# Matching an antibody Fv to an acidic and aromatic protein surface

The site on this DUF4258 domain-containing protein from the Microgenomates group places glutamates beside aromatic and aliphatic side chains. A binder must cover the nonpolar surface while giving any carboxylate it buries a substitute for water.

Target sequence: MKKIVYTKHAEGKLERLRRVGSKVSKNLVAETVFEPENIDFEIDYPKIIASRPLDKLHILRVVFRYEDDKIIIVTLYPARKGRYYESKKN

Starting Fv: VH: QVQLVQSGAEVKKPGASVKVSCKASGYTFTYYAIHWVRQAPGQGLEWMGYISSSGDYTKYHQNFKDRVTMTRDTSISTAYMELSRLRSDDTAVYYCARVQTRFPFGKAFGYWGQGTTVTVSS VL: DIVMSQSPSSLSASVGDRVTITCKSSQSISISYGKKNFLAWYQQKPGKSPKLLIYWASTLESGVPDRFSGSGSGTDFTLTISSLQPEDFATYYCQQNYRGYTFGQGTKLEIK

The two are predicted to dock like this:
């Protein structure tokens, strides 16, 4: 129903990550947006930050916003586990 | 027209394993995770975990983490939940479920399988 | 886990009665962004799978009669049936979907 659209910045982030052998893909970004393990509506309001495990040491963070019938991926980045959320600490 | 059709009832001995299937139709299978929820006789609903839409990620509730495996086969639009080292208190109806919408807000279970009764008895 | 506590655990009521069921969470399941409450209500009849009634605490699922309504925010939520019908005999569950997925223990509604 809602279409995912990437900014030029987000596309650049994906390409850079691909070149260094990261497992980040558009599929993983979509899963992170639609099936987040953690979601933050406040820290970067009105943008939303969704997070999901990427590997043993990292999570993927995806920053997005809504625009009518679209989900706009503004940026994305891996981060170390425990910096932003933990299943047992929050 | 979304449907989740589960495999039939199972009777198992303690120590065995059970694998329940959930065949999806009426939607794009790869757009949604499949959740598993169980209900012991006369008891409430207990969320067990889910397998992500791609099948590359699973999240299990800690009560089941050591004994449950969730998989999916995109070629036949079917998800599976396998519970090992069964004990009598695993006797329950096991449901697969899907959220009503793909949107992150409103992740309620709008679609449920008919349930699979698993009986564990000596 | 966020613990969900329902009350009462059971109740009896007559057709036409107004029925209220409450659900409390061990921590807030509300956010200020869009004033969202991550709370759902389900109806389950004997031998059947659960049926979604309400999501976002107060939004009625398509096809659900408007005698069902939900309200509340933060940690305190209610399901109301404004005029009880014979087909409303069931067990009702609340569920949080803010962090993980946890259900209340259920409220069994019996028709007198």
């Amino acid at each position: 129903m809602k279409k995912i659209v990437y900014t030029k910045h987000a596309e650049g982030k994906l390409e850079r990550l691909r070149r260094v052998g990261s497992k980040v893909s558009k599929n993983l970004v979509a899963e992170t947006v639609f099936e987040p393990e953690n979601i933050d509506f406040e820290i970067d309001y009105p943008k939303i930050i969704a997070s999901r495990p990427l590997d043993k040491l990292h999570i993927l963070r995806v920053v997005f916003r809504y625009e009518d019938d679209k989900i706009i991926i503004v940026t994305l980045y891996p981060a170390r586990k425990g910096r932003y959320y933990e299943s047992k600490k929050n | 027209q979304v449907q989740l059709v589960q495999s039939g009832a199972e009777v198992k001995k303690p120590g065995a394993s059970v694998k329940v299937s959930c065949k999806a139709s009426g939607y794009t299978f790869t757009y949604y995770a499949i959740h598993w929820v169980r209900q012991a006789p006369g008891q409430g609903l207990e969320w067990m975990g889910y397998i992500s839409s791609s099948g590359d990620y699973t999240k299990y509730h800690q009560n089941f983490k050591d004994r449950v495996t969730m998989t999916r086969d995109t070629s036949i639009s079917t998800a599976y939940m396998e519970l090992s080292r069964l004990r009598s208190d695993d006797t329950a109806v096991y449901y697969c479920a899907r959220v009503q919408t793909r949107f992150p807000f409103g992740k309620a279970f709008g679609y449920w399988g008919q349930g699979t009764t698993v009986t564990v008895s000596s | 886990d966020i613990v969900m506590s329902q009350s009462p655990s059971s109740l009896s009521a007559s057709v036409g009665d107004r029925v209220t069921i409450t659900c409390k969470s061990s921590q807030s399941i509300s956010i200020s962004y869009g004033k969202k409450n991550f709370l759902a209500w389900y109806q389950q009849k004997p031998g059947k799978s659960p049926k979604l009634l309400i999501y976002w605490a107060s939004t009625l699922e398509s096809g659900v009669p408007d005698r069902f309504s939900g309200s509340g925010s933060g940690t305190d939520f209610t399901l109301t049936i404004s005029s009880l019908q014979p087909e409303d005999f069931a067990t009702y569950y609340c569920q949080q979907n803010y962090r993980g997925y946890t259900f209340g223990q259920g409220t069994k509604l019996e028709i007198k």

All structures and outcomes here come from computation, and none has been measured. Numbering is sequential along each chain; binder residues carry VH or VL, and all others belong to the target. A script chooses the mutations and applies them to the baseline, the best design so far, which is replaced only when predicted binding improves.

At the start, CDR-H2 hydrogen-bonds to target Glu31, Glu35 and Glu37, while CDR-H3 and CDR-L1 cover a patch that includes Phe34, Phe41, Ile48 and Tyr66.

## 1. VH Tyr32Lys + VH Ser54Arg + VH Arg102Ala

The prediction for these mutations is far poorer binding. In the baseline, VH Ser54 hydrogen-bonds to target Glu31, VH Arg102 rests on Phe34, and VH Tyr32 grazes Glu35. The mutant cannot be placed reliably on the target, so its contacts offer no explanation.

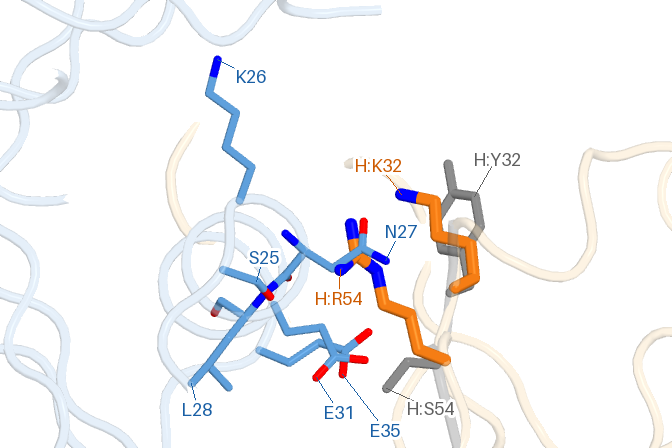
VH Ser54Arg and VH Tyr32Lys are laid onto the earlier pose near target Glu31 and Glu35, with old side chains gray, new ones orange and target residues blue. Dashes in these pictures mark polar contacts in a single prediction; the text follows the consensus of the predictions, so the two can differ.

## 2. VH Phe103Asn

This design is predicted to be much the stronger binder and becomes the baseline. VH Phe103 lies against target Lys2 and Tyr66, whereas asparagine only brushes Phe34 and Tyr66. Elsewhere, VH Pro104 gains contact with Phe34, and VL Arg99 bonds to the Ile39 backbone. Removing the ring may let the surrounding loops settle more favorably.

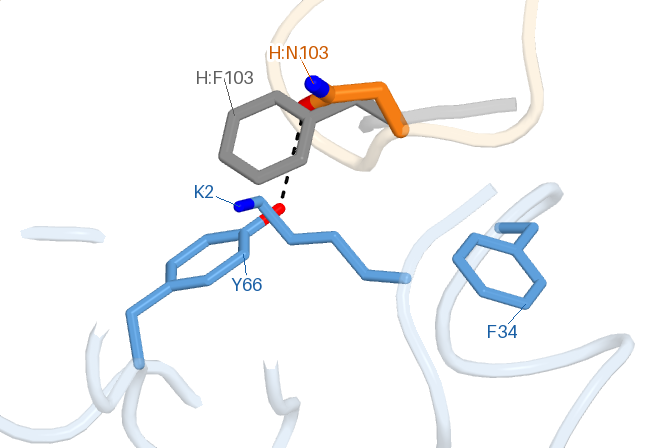
VH Phe103Asn is shown with target Lys2, Phe34 and Tyr66.

## 3. VL Ile31Trp

VL Ile31Trp leaves the modelled hold on the target far looser. Tryptophan keeps the isoleucine's contact with target Phe41, bonds to its backbone and reaches Tyr45. However, VL Tyr33 loses its packing against Pro46 and Ile48 and its bond to the Pro46 backbone. The indole may displace its own loop, at a cost that the new contacts do not repay.

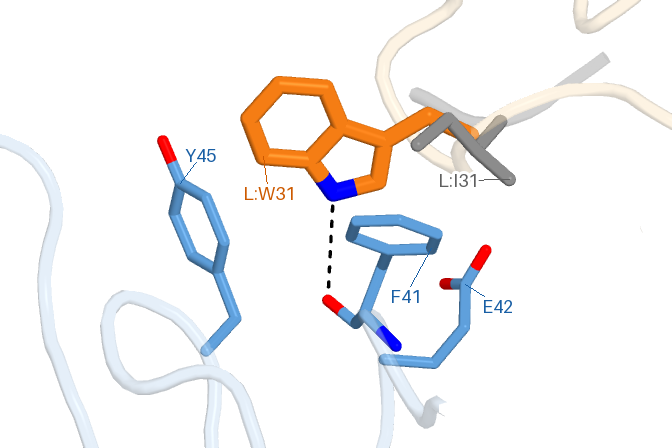
VL Ile31Trp is shown with target Phe41, Glu42 and Tyr45.

## 4. VH Tyr50Met + VH Pro104Ile + VL Tyr33Val

Together these mutations move predicted binding downward. VH Ile104 retains the proline's partners and adds target Ile71, while VH position 50 remains peripheral. The pose shifts, however: VL Val33 lies by Asp68 to Ile71, away from the tyrosine's site around Phe41, and VH Lys59 loses its salt bridge to Glu37. No single mutation can be blamed.

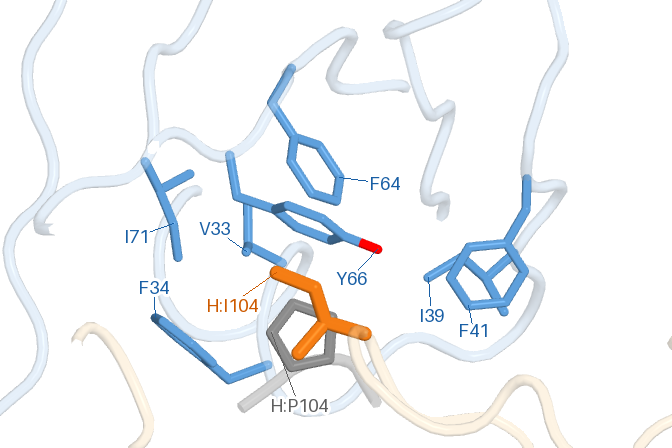
VH Pro104Ile is shown among target Phe34, Phe64, Tyr66 and Ile71.

## 5. VH Tyr31Glu + VH Asn103Ser + VL Ile31Glu

The binder with these mutations is expected to underperform the baseline. VH Glu31 loses most of the tyrosine's contact with target Met1, and VH Ser103 is as marginal as the asparagine. VL Glu31 still meets Phe41 but brings a carboxylate close to Glu42, making repulsion a plausible contributor.

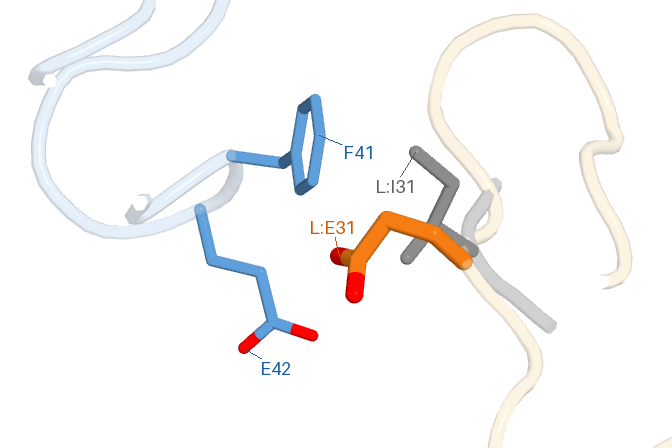
VL Ile31Glu is shown beside target Phe41 and Glu42.

## 6. VH Tyr31Glu + VH Asp56Ser + VL Gly34Tyr

The computed result is improved binding, and all three mutations enter the baseline. Two previously unengaged positions now reach the target: VH Ser56 hydrogen-bonds to Arg52, and VL Tyr34 takes over the Pro46 backbone bond and Ile48 contact from VL Tyr33. VH Glu31 only skims Met1 and Glu35. The newly engaged positions are the likelier sources of the gain, though neither is tested alone.

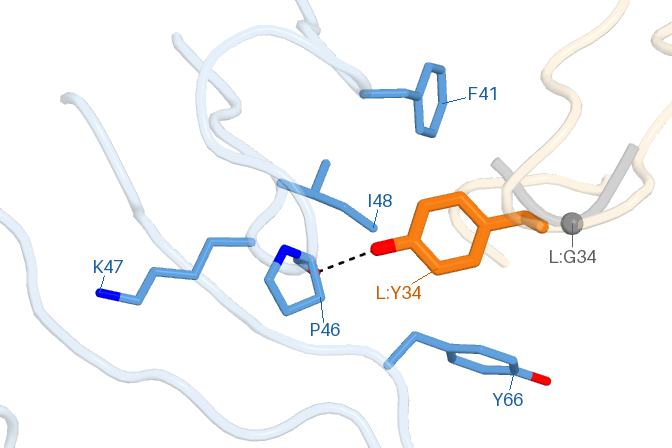
VL Gly34Tyr is shown with target Phe41, Pro46 and Ile48.

## 7. VH Ser52Lys + VL Ile31Val + VL Tyr34Gly

This design is predicted to be by far the weaker binder, and it has no dependable pose. Glycine removes the VL side chain that engages target Pro46 and Ile48, and valine shortens the one against Phe41 and Glu42. VH Ser52 sits at the edge of Glu31, Glu35 and Arg52, where lysine might be too long despite the nearby acids.

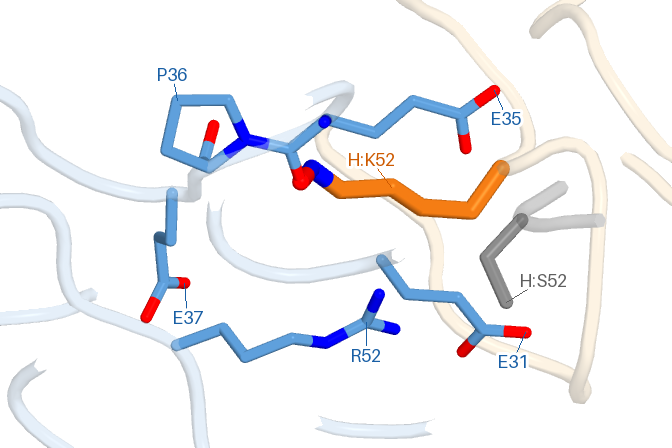
VH Ser52Lys is shown near target Glu31, Glu35 and Arg52.

## 8. VH Ser54Arg + VH Tyr57Arg + VL Ile31Leu

These mutations loosen the predicted hold. In the baseline, VH Ser54 and VH Tyr57 hydrogen-bond to target Glu31 and Glu37. The mutant adopts a different pose, with VH Arg54 at Glu86, VH Arg57 at Tyr84, and VL Leu31 against Phe41, Ile48 and Tyr66. Positive charge apparently does not substitute for well-placed hydroxyl groups.

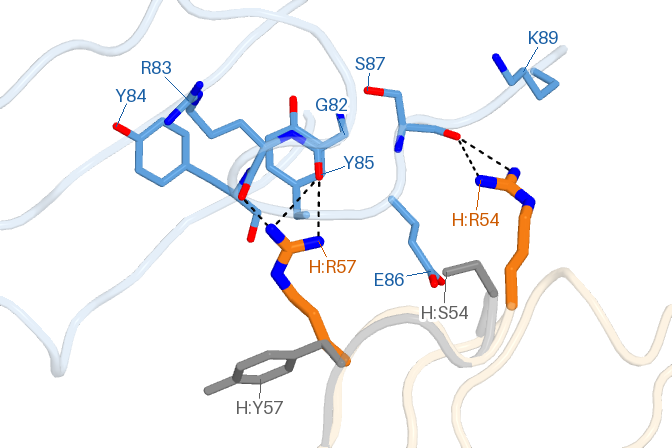
VH Tyr57Arg and VH Ser54Arg are shown near target Tyr84 and Glu86, with the old binder laid onto the new pose.

## 9. VL Tyr33Ala + VL Tyr34Phe + VL Phe38Leu

Predicted binding moves in neither direction. VL Ala33 keeps target Tyr45 but not Pro46, VL Leu38 loses Phe41, and VL Phe34 exchanges the Pro46 hydrogen bond for packing against Phe41 and Tyr45. CDR-H3 also gains contacts with Tyr66, so gains and losses may cancel. The baseline stands.

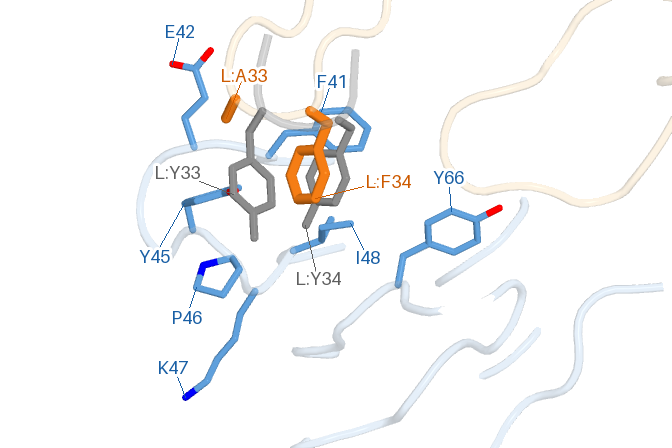
VL Tyr34Phe and VL Tyr33Ala are shown with target Phe41, Tyr45, Pro46 and Ile48.

## 10. VL Ile31Val

The binder with VL Ile31Val roughly matches the baseline in predicted strength and is not retained. Valine keeps target Phe41 and gives up Glu42, while VL Tyr34 spreads onto Phe41 and Tyr45. A smaller branched side chain seems sufficient, which points to the other mutations as the trouble in design 7.

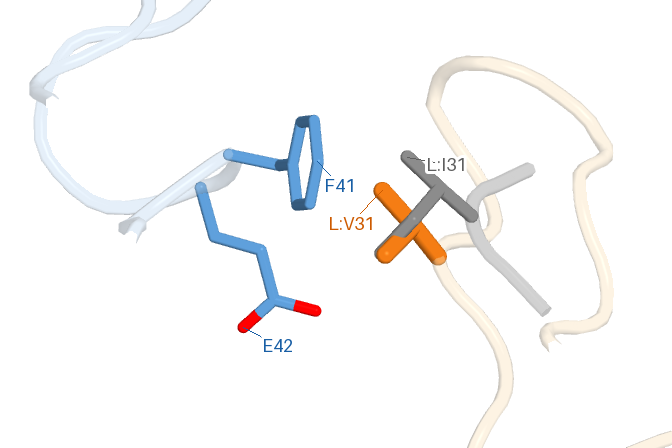
VL Ile31Val is shown beside target Phe41 and Glu42.

## 11. VH Tyr32Asp + VH Phe105Tyr + VL Tyr33Phe

The prediction here is far poorer binding. VH Asp32 trades contact with target Met1 for a negative charge near Glu35. VH Tyr105 keeps Phe41 and Tyr66 but loses Ile48, while VL Phe33 preserves the tyrosine's contacts. Charge repulsion and a hydroxyl in a nonpolar site are both credible causes.

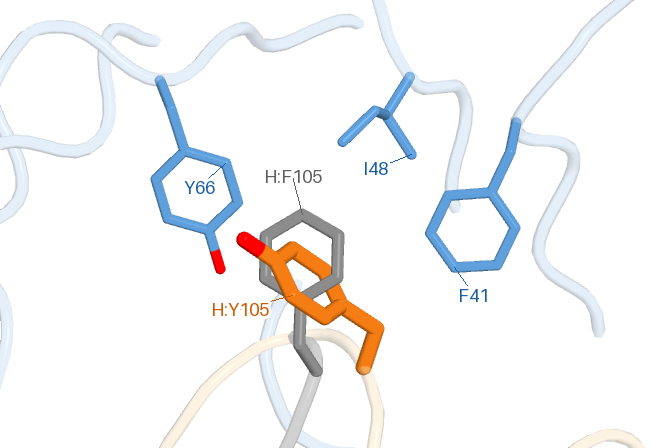
VH Phe105Tyr is shown among target Phe41, Ile48 and Tyr66.

## 12. VL Ser32Ile

This design is computed to be neither appreciably stronger nor weaker, so the baseline stands. Neither side chain makes lasting contact with the target, which probably explains the tolerance. Elsewhere, VL Tyr34 gains Phe41 and Tyr45, and VL Arg99 loses its bond to Ile39.

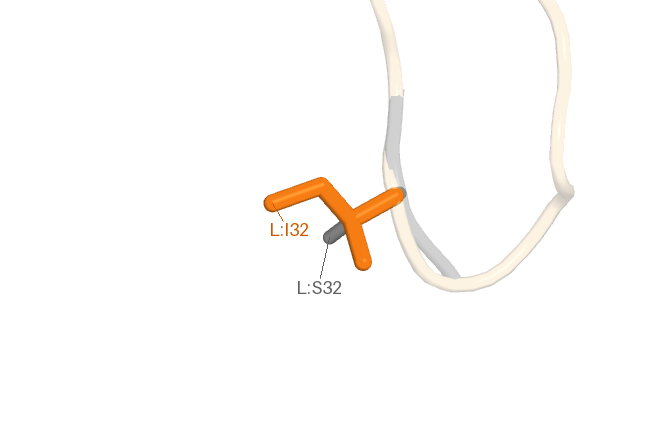
VL Ser32Ile is shown with no target residue near enough to draw.

## 13. VH Ser53Val

VH Ser53Val leaves the modelled hold far looser. Serine hydrogen-bonds to target Glu31 and Glu35, whereas valine merely presses against Glu35. VH Tyr50, VH Ser56 and VH Tyr57 also lose hydrogen bonds. This single mutation suggests that the hydroxyl both satisfies the carboxylates and organizes the wider CDR-H2 network.

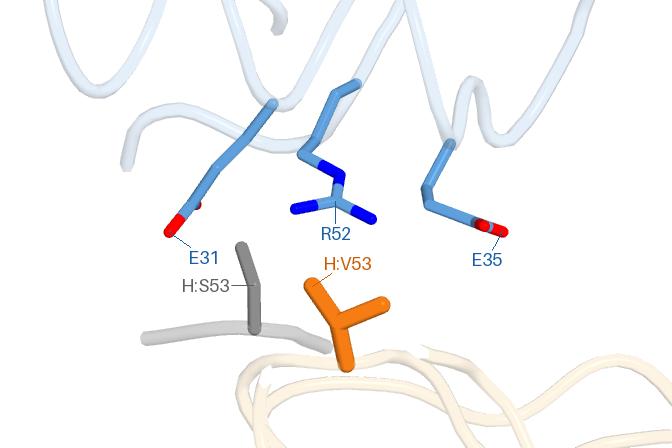
VH Ser53Val is shown with target Glu31, Glu35 and Arg52.

## 14. VH Arg102Val + VH Lys107Trp + VL Tyr34Leu

These mutations send predicted binding downward. VH Val102 keeps target Phe34 but loses Met1, and VL Leu34 covers Phe41 and Ile48 without the Pro46 bond. VH Trp107 bonds to the Phe34 backbone, replacing a faint contact with Pro36, but VH Ala33 separates from Glu35. Since design 9 tolerates losing the Pro46 bond, the other losses may matter more.

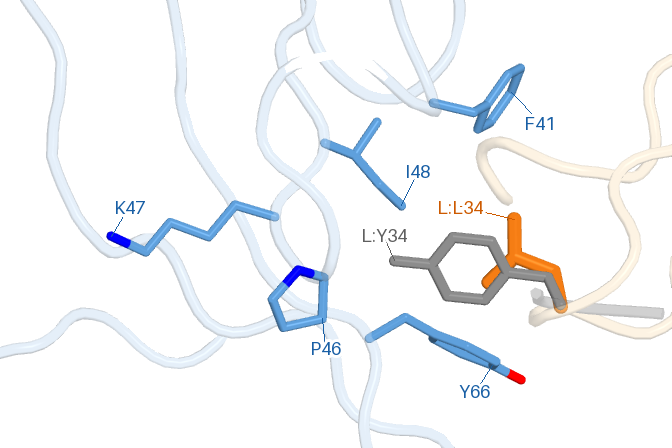
VL Tyr34Leu is shown with target Phe41, Pro46 and Ile48.

## 15. VH Ser54Gly + VH Asn103Leu + VL Tyr34Gly

This binder is expected to fall far short of the baseline. VH Gly54 keeps only the backbone bond to target Glu31, VL Gly34 abandons Pro46 and Ile48, and VH Leu103 remains marginal. VH Phe105 also loses Ile48. The glycines remove interacting groups and may make their loops more flexible, although the three effects cannot be separated.

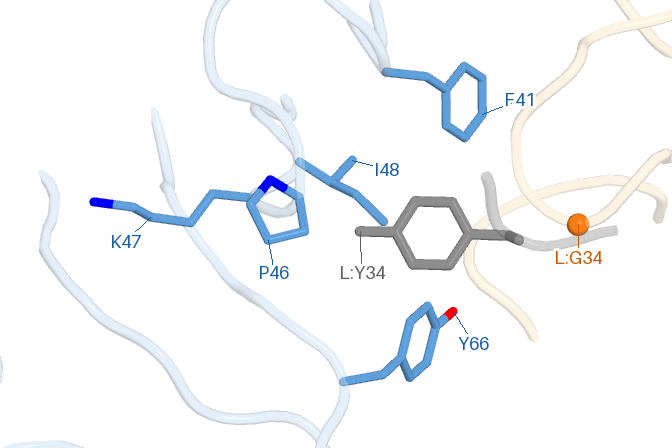
VL Tyr34Gly is shown with target Phe41, Pro46 and Ile48.

## 16. VH Tyr50Phe + VL Tyr33Trp + VL Arg99Glu

The computed result is poorer binding. VH Phe50 and VL Glu99 lack the donors that bond to the backbones of target Glu35 and Ile39, respectively. VL Trp33 keeps Tyr45 and exchanges Pro46 for Phe41 and Glu42. The larger ring apparently does not compensate for the lost hydrogen bonds.

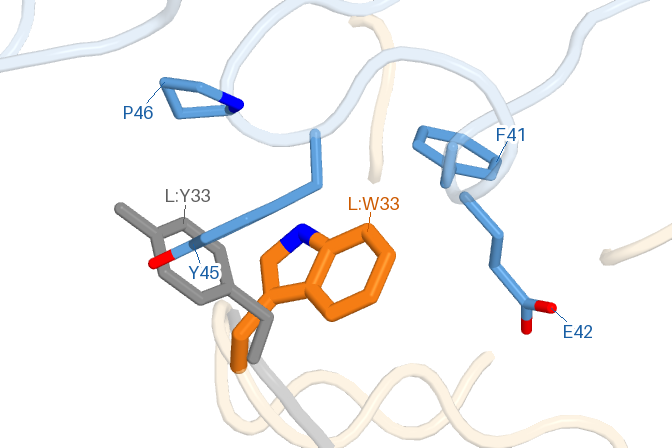
VL Tyr33Trp is shown with target Phe41, Glu42, Tyr45 and Pro46.

## 17. VH Thr58Lys + VL Ser32Ile + VL Tyr33Val

This design is predicted to be the stronger binder and becomes the baseline. Unlike the threonine, VH Lys58 engages the target, bonding through its own backbone to Asn90. VL Val33 keeps Tyr45 but releases Pro46, VL Ile32 stays out of contact, and VH Tyr50 loses its Glu35 bond. VL Tyr34 gains Phe41 and Tyr45, as it does without benefit in designs 10 and 12. Because VL Ser32Ile alone is neutral, the gain probably involves one or both of the other mutations.

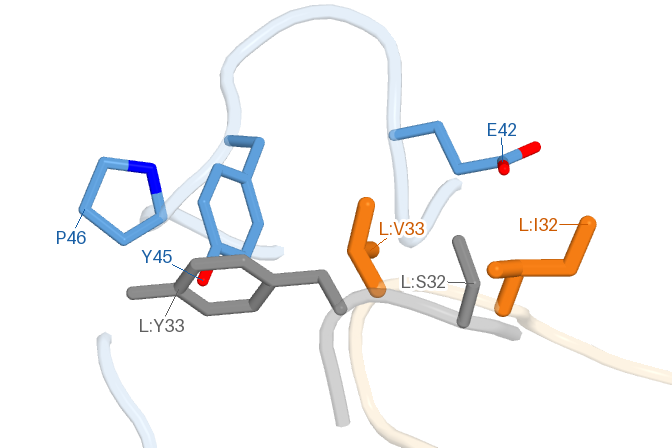
VL Tyr33Val and VL Ser32Ile are shown near target Glu42, Tyr45 and Pro46.

## What the target asks of a binder

Design 17 is the best overall, with predicted binding far better than at the start. It carries VH Tyr31Glu + VH Asp56Ser + VH Thr58Lys + VH Phe103Asn + VL Ser32Ile + VL Tyr33Val + VL Gly34Tyr.

Final Fv: VH: QVQLVQSGAEVKKPGASVKVSCKASGYTFTEYAIHWVRQAPGQGLEWMGYISSSGSYKKYHQNFKDRVTMTRDTSISTAYMELSRLRSDDTAVYYCARVQTRNPFGKAFGYWGQGTTVTVSS VL: DIVMSQSPSSLSASVGDRVTITCKSSQSISIIVYKKNFLAWYQQKPGKSPKLLIYWASTLESGVPDRFSGSGSGTDFTLTISSLQPEDFATYYCQQNYRGYTFGQGTKLEIK

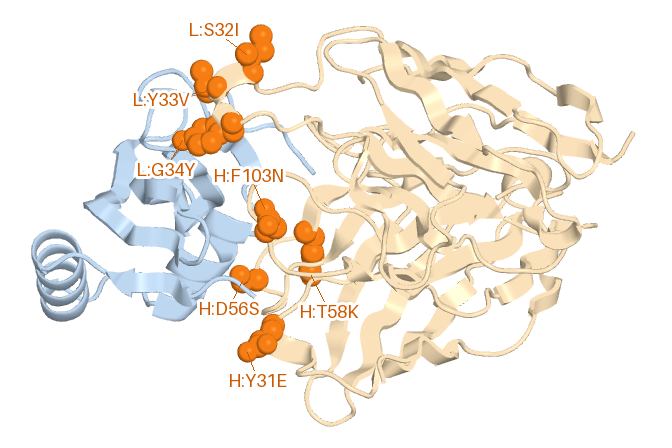
The final complex shows the target in pale blue and the binder in pale orange, with side chains that differ from the start as orange spheres.

Against target Glu31, Glu35 and Glu37, the predictions favor neutral hydrogen-bond donors: serines at VH 53 and VH 54 and tyrosine at VH 57. The evidence is clearest for VH Ser53, the only one of these mutated alone.

Over the nonpolar patch, they favor VH Pro104 and VH Phe105, an aromatic ring at VL 34, and isoleucine or valine at VL 31, with VH Arg102 covering target Met1 and Phe34. Asparagine suits VH 103 far better than phenylalanine, and VL 33 can be small when VL 34 is aromatic.

The predictions argue against valine at VH 53 and tryptophan at VL 31. Less directly, the combined mutations caution against acids at VH 32 or VL 31, long basic side chains at VH 52, VH 54 or VH 57, and a return to glycine at VL 34. Overall, they favor keeping the hydrogen bonds to the glutamates intact and covering the aromatic patch without crowding the loops.